# Design review of a minibinder against Gp6

The target was Gp6: MISAKFYVKGNQIVSYEFSGHALYDVIGQDIVCAAVSSLYVTITNELSHYICDEIDTDKVTLMMIDDKTDALTQALHNGCKAIQENYPDHVDVMLCQIKSS

The starting binder was: MKKSSEEYLKEIREAARKLKEKLEKGDDEGIAKELMYIPALFIKLMRSAKSSSELRRYARMLVDFLVDVVAIALEAEKKNN

The two are predicted to dock like this:
């Protein structure tokens, strides 16, 4: 099972964290997990210029937010959510609202 | 001259067609190859976007593709069992 946590400030995703056995040990198995991992890697690569890096962490934090980052992070979230709706035993998607007040 | 968005889209469509055939045949090695190749084409497509609107559209296409792949793969698995 892949756990996908998205951290939201207002209407914008500012950080996300993916964890689970499938991200590191998927060998010739679960196509659902492979699809989620592929989406994660593809979107994260396109966000690479915006990431406030910690190379060894599974948590991605964006240094700035704009229409491009929003397009990519919404696609990541919406894609994982769509997969979860049909395969809830494979993917757990959470939105965590960050409140300043 | 670099490839255009439309040229990348044509490549993605052809690769998606091949993947669907491989999913129906249960060709696990061919499936793995296409799942590595097609996201790389989507990276190039997204890099060709000239606006945030185009980027949203291309990112949506990647999502729709992966959702479709999962559905096809699991349906093929049911028939083989």
């Amino acid at each position: 099972m892949i756990s996908a946590k998205f951290y939201v400030k207002g209407n914008q995703i500012v950080s996300y964290e993916f964890s689970g056995h499938a991200l590191y040990d998927v060998i010739g198995q679960d196509i659902v997990c492979a699809a989620v991992s592929s989406l994660y890697v593809t979107i994260t690569n396109e966000l690479s210029h915006y990431i406030c890096d910690e190379i060894d962490t599974d948590k991605v934090t964006l240094m700035m937010i704009d229409d491009k980052t929003d397009a990519l992070t919404q696609a990541l979230h919406n894609g994982c959510k769509a997969i979860q709706e049909n395969y809830p035993d494979h993917v757990d998607v959470m939105l965590c609202q960050i409140k300043s007040s | 001259m670099k490839k255009s968005s439309e040229e990348y889209l044509k490549e993605i469509r052809e690769a998606a067609r091949k993947l669907k055939e491989k999913l129906e045949k249960g060709d696990d090695e061919g499936i793995a190859k296409e799942l590595m190749y097609i996201p790389a084409l989507f990276i190039k497509l997204m890099r060709s976007a000239k606006s945030s609107s185009e980027l949203r559209r291309y990112a949506r296409m990647l999502v729709d593709f992966l959702v479709d792949v999962v559905a096809i793969a699991l349906e093929a698995e049911k028939k083989n069992n």

All structures and binding changes described here were computed from modelled interfaces, and none was measured.

## Helix 2 opposite target E46

For the binder edits I43->Y/R47->N/V70->Y, the predicted outcome was a large loss of affinity against the starting sequence, which remained the working design. Binder R47 had formed a salt bridge with target E46, V70 had rested against target V32 and Y87, and binder I43 had only grazed the target. The variant could not be placed reliably, so its contacts were unknown. Losing the charge pair or adding two bulky rings could each have been responsible.

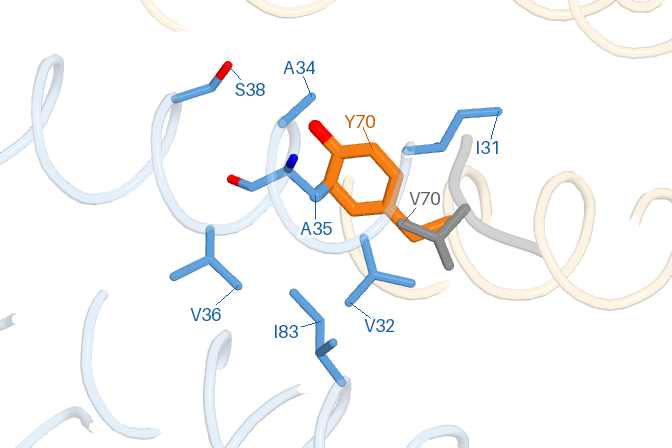
Binder edit V70->Y near target I31, V32, A35 and I83, with the old side chain gray, the new one orange and target residues blue. Here and below, any dashes link polar atoms that lie close in one sampled model; some don't hold up in repeat predictions, and the text doesn't count them.

Variant M46->K had lower predicted affinity than the working design and was dropped. The methionine had lain against target E46, whereas the lysine formed a salt bridge with it, and the binder sat differently on the target. The new charge pair apparently did not compensate for the altered packing and placement.

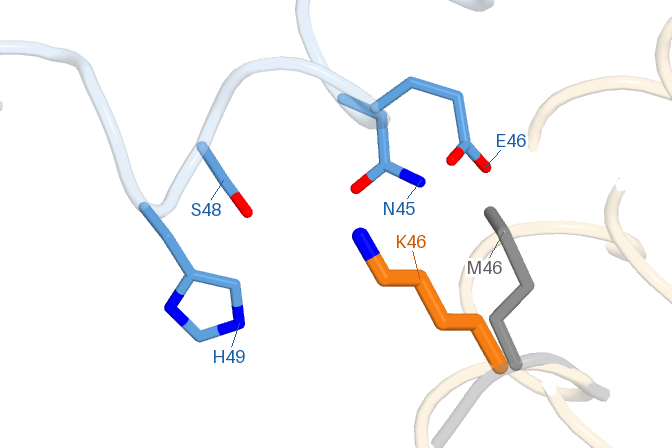
Binder edit M46->K near target N45, E46, S48 and H49, with the old binder laid onto the new pose.

The modelled interaction of the M46->R/R47->F variant lost much of its strength against the working design. Both original residues had contacted target E46, and no dependable binding mode emerged without them. Moving the arginine one position along a helix points it in another direction, so R46 may have been a poor substitute for R47, although the edits were not tested separately.

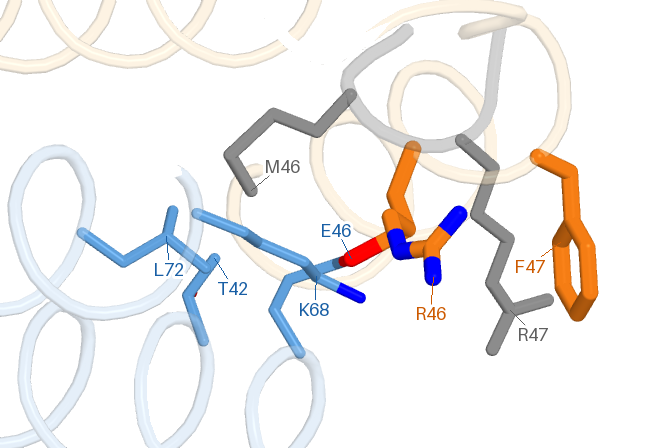
Binder edits M46->R/R47->F with target T42, E46, K68 and L72.

## Helix 3 and its flanks

Predicted binding strength for the E29->K/A40->E/A71->K variant seemed level with the working design, and the edits were not kept. Binder positions 29 and 40 had no lasting target contact before or after. Binder A71 had brushed target Y87, and the lysine brushed N86 as well. These peripheral sites appeared to tolerate changes of charge.

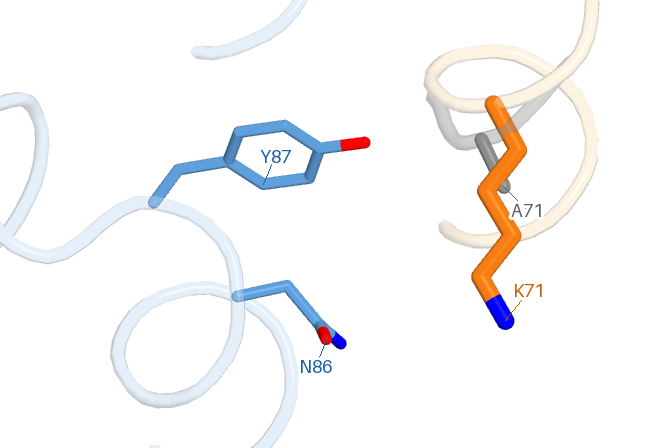
Binder edit A71->K beside target N86 and Y87.

For A59->R/R60->F/A73->V, the prediction was a steep fall in affinity. Binder A59 had lightly touched target A71 and A75, A73 had sat against target I31, and R60 had made no stable contact. The variant had no trustworthy pose. A long, charged arginine facing two target alanines was one plausible cause, and crowding by the branched valine was another.

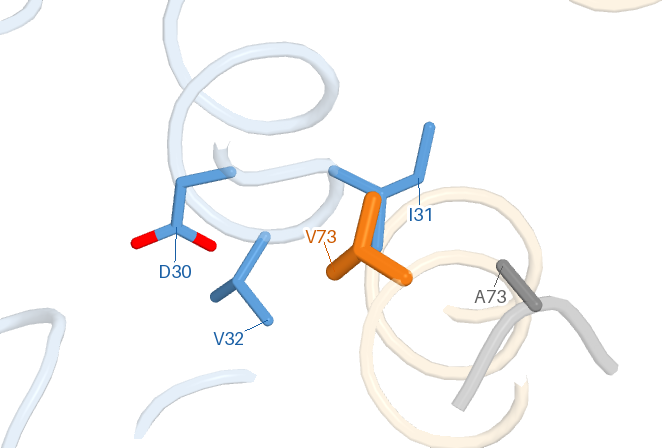
Binder edit A73->V near target D30, I31 and V32, with the variant laid onto the earlier design's pose.

Variant S52->F/R56->Y/V63->L showed far lower computed affinity than the working design. Binder S52 had contacted target D67, R56 had leaned on target A71, and V63 had fitted against target L39, A75 and G79. No convincing complex was obtained. Alanine and glycine let a neighbouring helix approach closely, so leucine may have been too large there, but the aromatic rings near the acidic D67 could equally have done the damage.

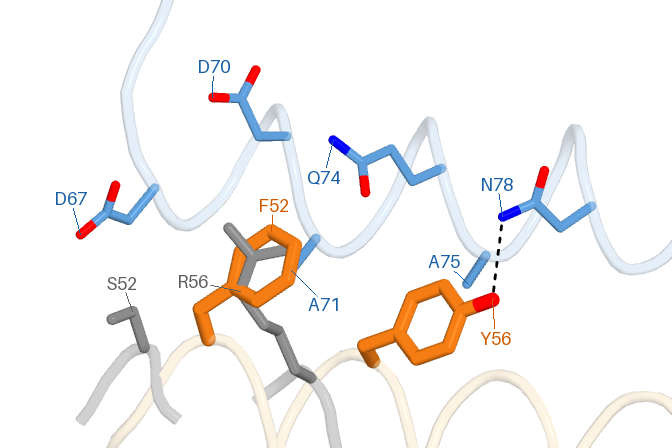
Binder edits S52->F/R56->Y near target D67, D70, A71 and Q74.

The interaction predicted for the A59->I/L62->Q/L66->Y variant lost strength against the working design. Binder I59 reached target L72, Q62 kept the leucine's contacts with target L39 and T42 while hydrogen bonding to T42, and Y66 added target S38 to A35 and L39. Helix 2 gained some packing, but binder S52 lost target D67, and L55 lost target A71 and L72. Those losses, or the cost of burying polar groups against L39, may have outweighed the additions.

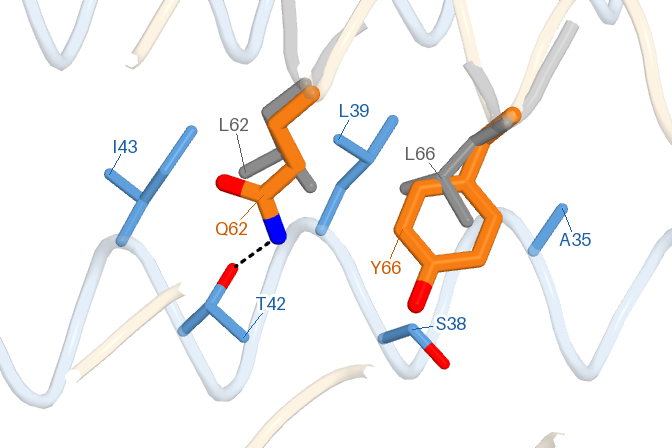
Binder edits L62->Q/L66->Y with target A35, S38, L39, T42 and I43.

Modelled binding strength for the L74->K variant was higher, and it became the working design. The leucine had contacted target I31 and Y87, while the lysine kept only Y87, so the contacts alone did not explain the gain. Lysine can lay its hydrocarbon stem against a ring while leaving its charge in water, which may have suited this edge of the interface, close to the acidic target D30.

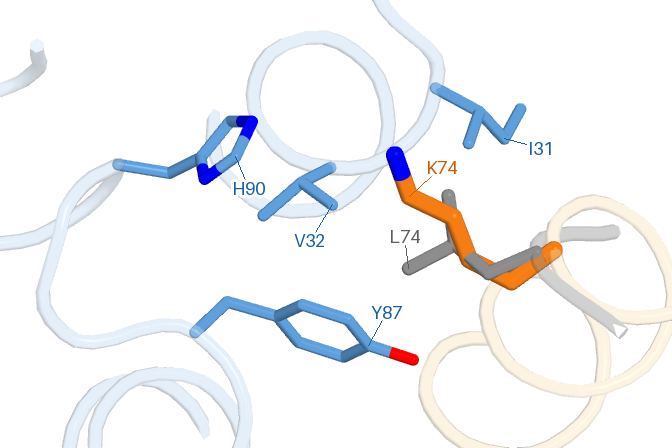
Binder edit L74->K with target I31, V32, Y87 and H90.

## The outer end of helix 2

For E29->R, the predicted outcome was essentially no change in affinity, and the working design kept E29. Neither side chain held a contact with the target. Binder A32 lost its packing against target I27, apparently at little cost.

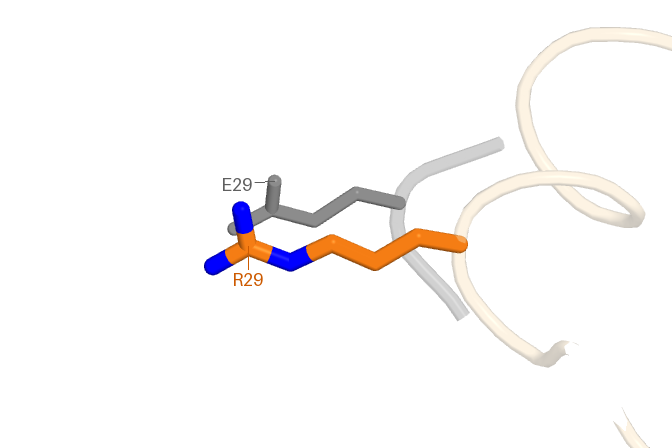
Binder edit E29->R, with no target residue near enough to be drawn.

Variant D28->R was similar to the working design in predicted affinity and was set aside. Position 28 did not engage the target with either charge, and binder L66 lost a contact with target S38. As at position 29, reversing a charge away from the contact surface seemed to offer nothing.

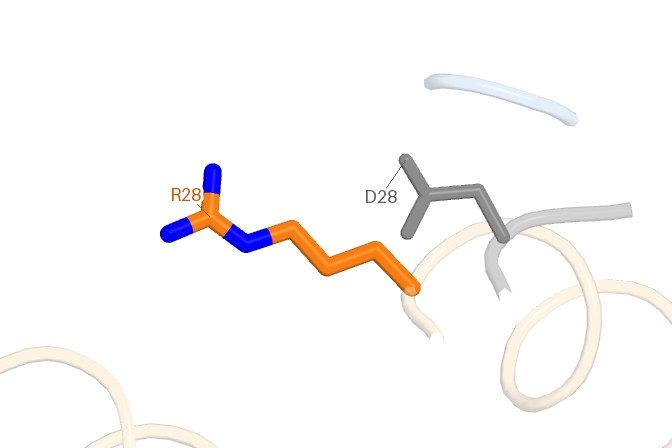
Binder edit D28->R, with no target residue within drawing range.

## The centre around target L39 and T42

The computed interaction of the P39->A/R56->E/L66->I variant kept roughly the strength of the working design, which stayed unchanged. Binder P39 had pressed against target T42, which the alanine only skimmed. E56 still met target A71, and I66 retained target A35 and L39 but not S38. New contacts, including a backbone hydrogen bond between binder K74 and target Y87, may have offset packing lost by binder L55 and V70.

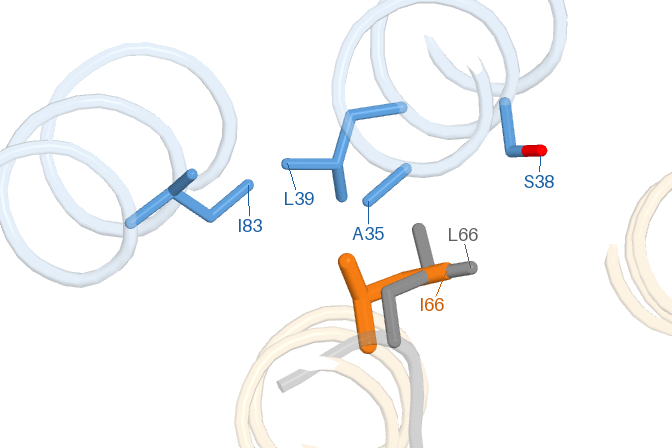
Binder edit L66->I with target A35, S38, L39 and I83.

Expected binding strength for the D28->R/L66->V variant seemed level with the working design, and neither edit was carried forward. Binder R28 just reached target Q29, while V66 held target A35 and L39 and gave up S38. Among other shifts, binder R56 gained a hydrogen bond to target Q74 and L55 lost target A71. Since D28->R alone had been neutral, position 66 appeared to accept a smaller aliphatic side chain.

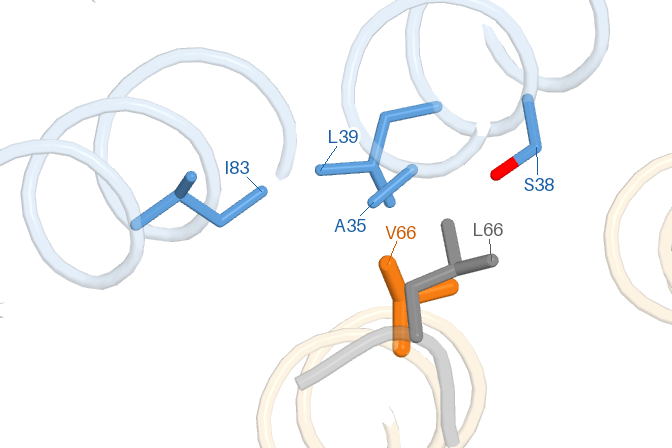
Binder edit L66->V with target A35, S38, L39 and I83.

For M36->E/L62->F, the predicted outcome was a gain of affinity, and both edits joined K74 in the working design. Binder F62 kept the leucine's contacts with target L39 and T42 and extended to S38. E36 gave up the methionine's contact with target I27, and binder M46 came away from target E46. Broader nonpolar coverage by the ring was a reasonable explanation, consistent with the poorer variant containing Q62, but neither edit was isolated.

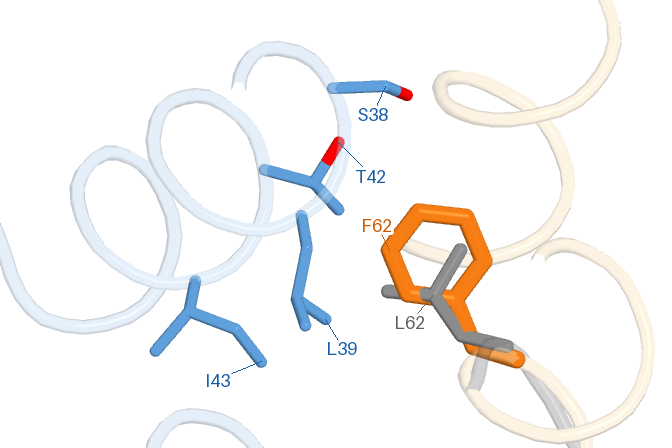
Binder edit L62->F with target S38, L39, T42 and I43.

## The patch from target D67 to A75

Variant L55->R/A59->M/A71->K had higher predicted affinity than the working design and replaced it. Binder L55 had lain against target K68, A71 and L72; the arginine kept A71 and formed a salt bridge with target D67. Where A59 had scarcely reached the surface, methionine settled against target I43, L72 and A75. Binder K71 made no steady contact.

Elsewhere, binder L35 gained a backbone hydrogen bond to target S38, and binder P39 and M46 met target T42 and E46 respectively, while R47 and L66 lost some packing. The gain plausibly came from filling a nonpolar space and pairing a charge beside it, though the shares could not be separated. Methionine is flexible and uncharged, which may have distinguished it from the isoleucine and arginine tried at position 59.

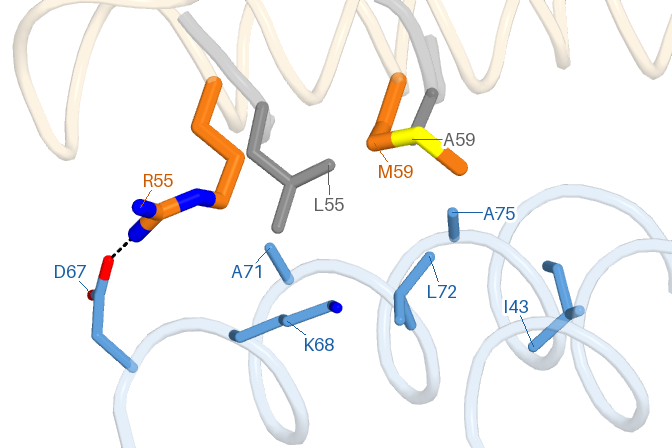
Binder edits L55->R/A59->M with target I43, D67, K68, A71, L72 and A75.

The modelled interaction of the S52->E/L66->V/D68->N variant weakened sharply against the working design, and it was discarded. Binder S52 had hydrogen bonded to target D67, whereas the glutamate lay against target K68, and both binder R55 and R56 lost their salt bridges to D67. V66 touched target A35 as well as L39, and binder position 68 stayed out of contact. New contacts with target A82, I83 and N86 did not rescue the variant. Because V66 had been tolerated earlier, repulsion between E52 and target D67 was the likeliest cause, although unproven.

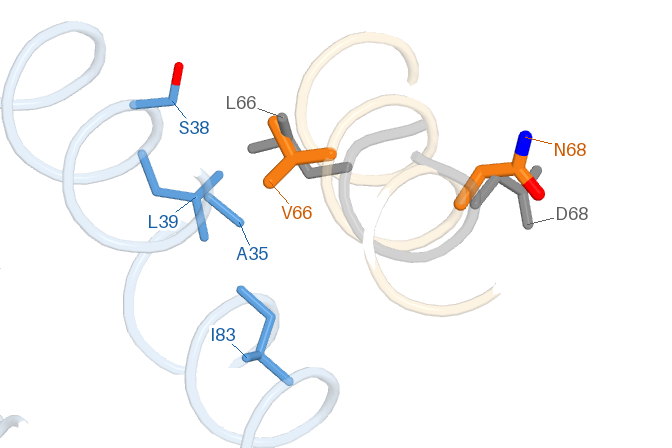
Binder edits L66->V/D68->N with target A35, S38, L39 and I83.

## Helix 2 beside target I31

Predicted binding strength for the binder I31->A variant was lower than for the working design, so the isoleucine stayed. It had made only glancing contact with the target's own I31, and the alanine made none that persisted. The backbone hydrogen bond from binder L35 to target S38 also disappeared. This suggested that the larger side chain helped hold helix 2 in position despite contributing little direct contact.

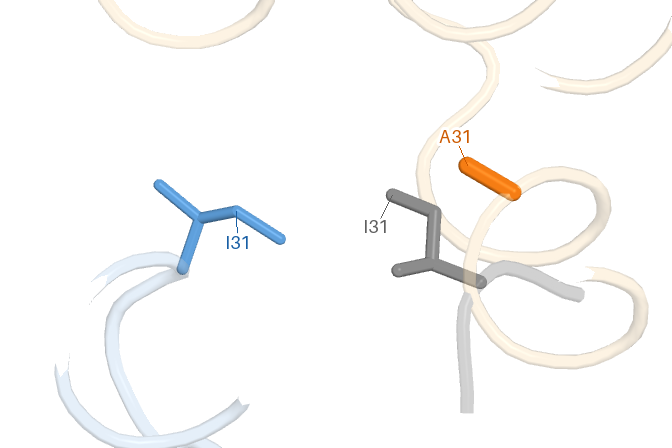
Binder edit I31->A beside target I31.

## The whole interface

The best design overall carried M36->E/L55->R/A59->M/L62->F/A71->K/L74->K. Its predicted binding was far stronger than that of the starting design, and its interface was modelled with confidence.

Its sequence was: MKKSSEEYLKEIREAARKLKEKLEKGDDEGIAKELEYIPALFIKLMRSAKSSSERRRYMRMFVDFLVDVVKIAKEAEKKNN

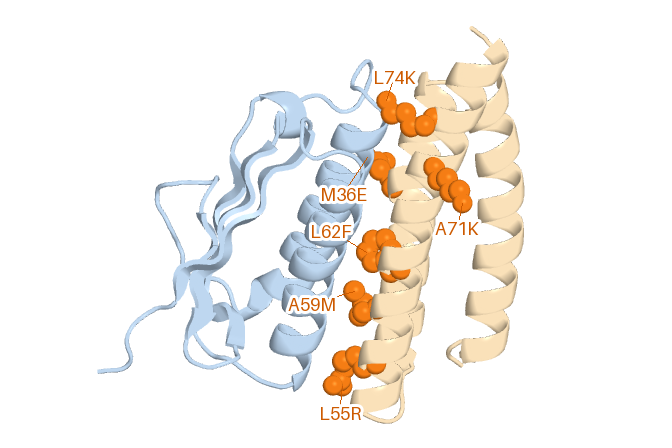
The whole final complex, with Gp6 pale blue, the binder pale orange and side chains that differ from the start shown as orange spheres.

The predictions favored a nonpolar stripe along binder helix 3. Flexible M59 covered target I43, L72 and A75, aromatic F62 covered target L39 and T42, and compact V63 faced target A75 and G79. Position 66, against target L39, appeared to accept leucine, isoleucine or valine. Further along, the small V69 and A73 met target I31, and V70 met target V32 and Y87.

Around that stripe, the predictions favored positive or hydrogen-bonding partners for the target's acids. Binder S52, R55 and R56 surrounded target D67, and R47 paired with target E46, supported by packing from binder P39, I43 and M46 along target T42 and E46. K74, the only edit to improve predicted binding on its own, lay against target Y87 and formed a salt bridge with target D30 in the final model. A bulky side chain at binder position 31 was preferred to alanine, perhaps to preserve the L35 hydrogen bond to target S38.

The clearest edits to avoid were M46->K and I31->A, each unfavorable alone. Less directly, combined variants argued against removing R47, placing an acid or a ring at 52, putting arginine at 59 or glutamine at 62, and enlarging the small residues at 63, 70 and 73. Charge reversals at the outlying binder positions 28 and 29 brought no predicted benefit.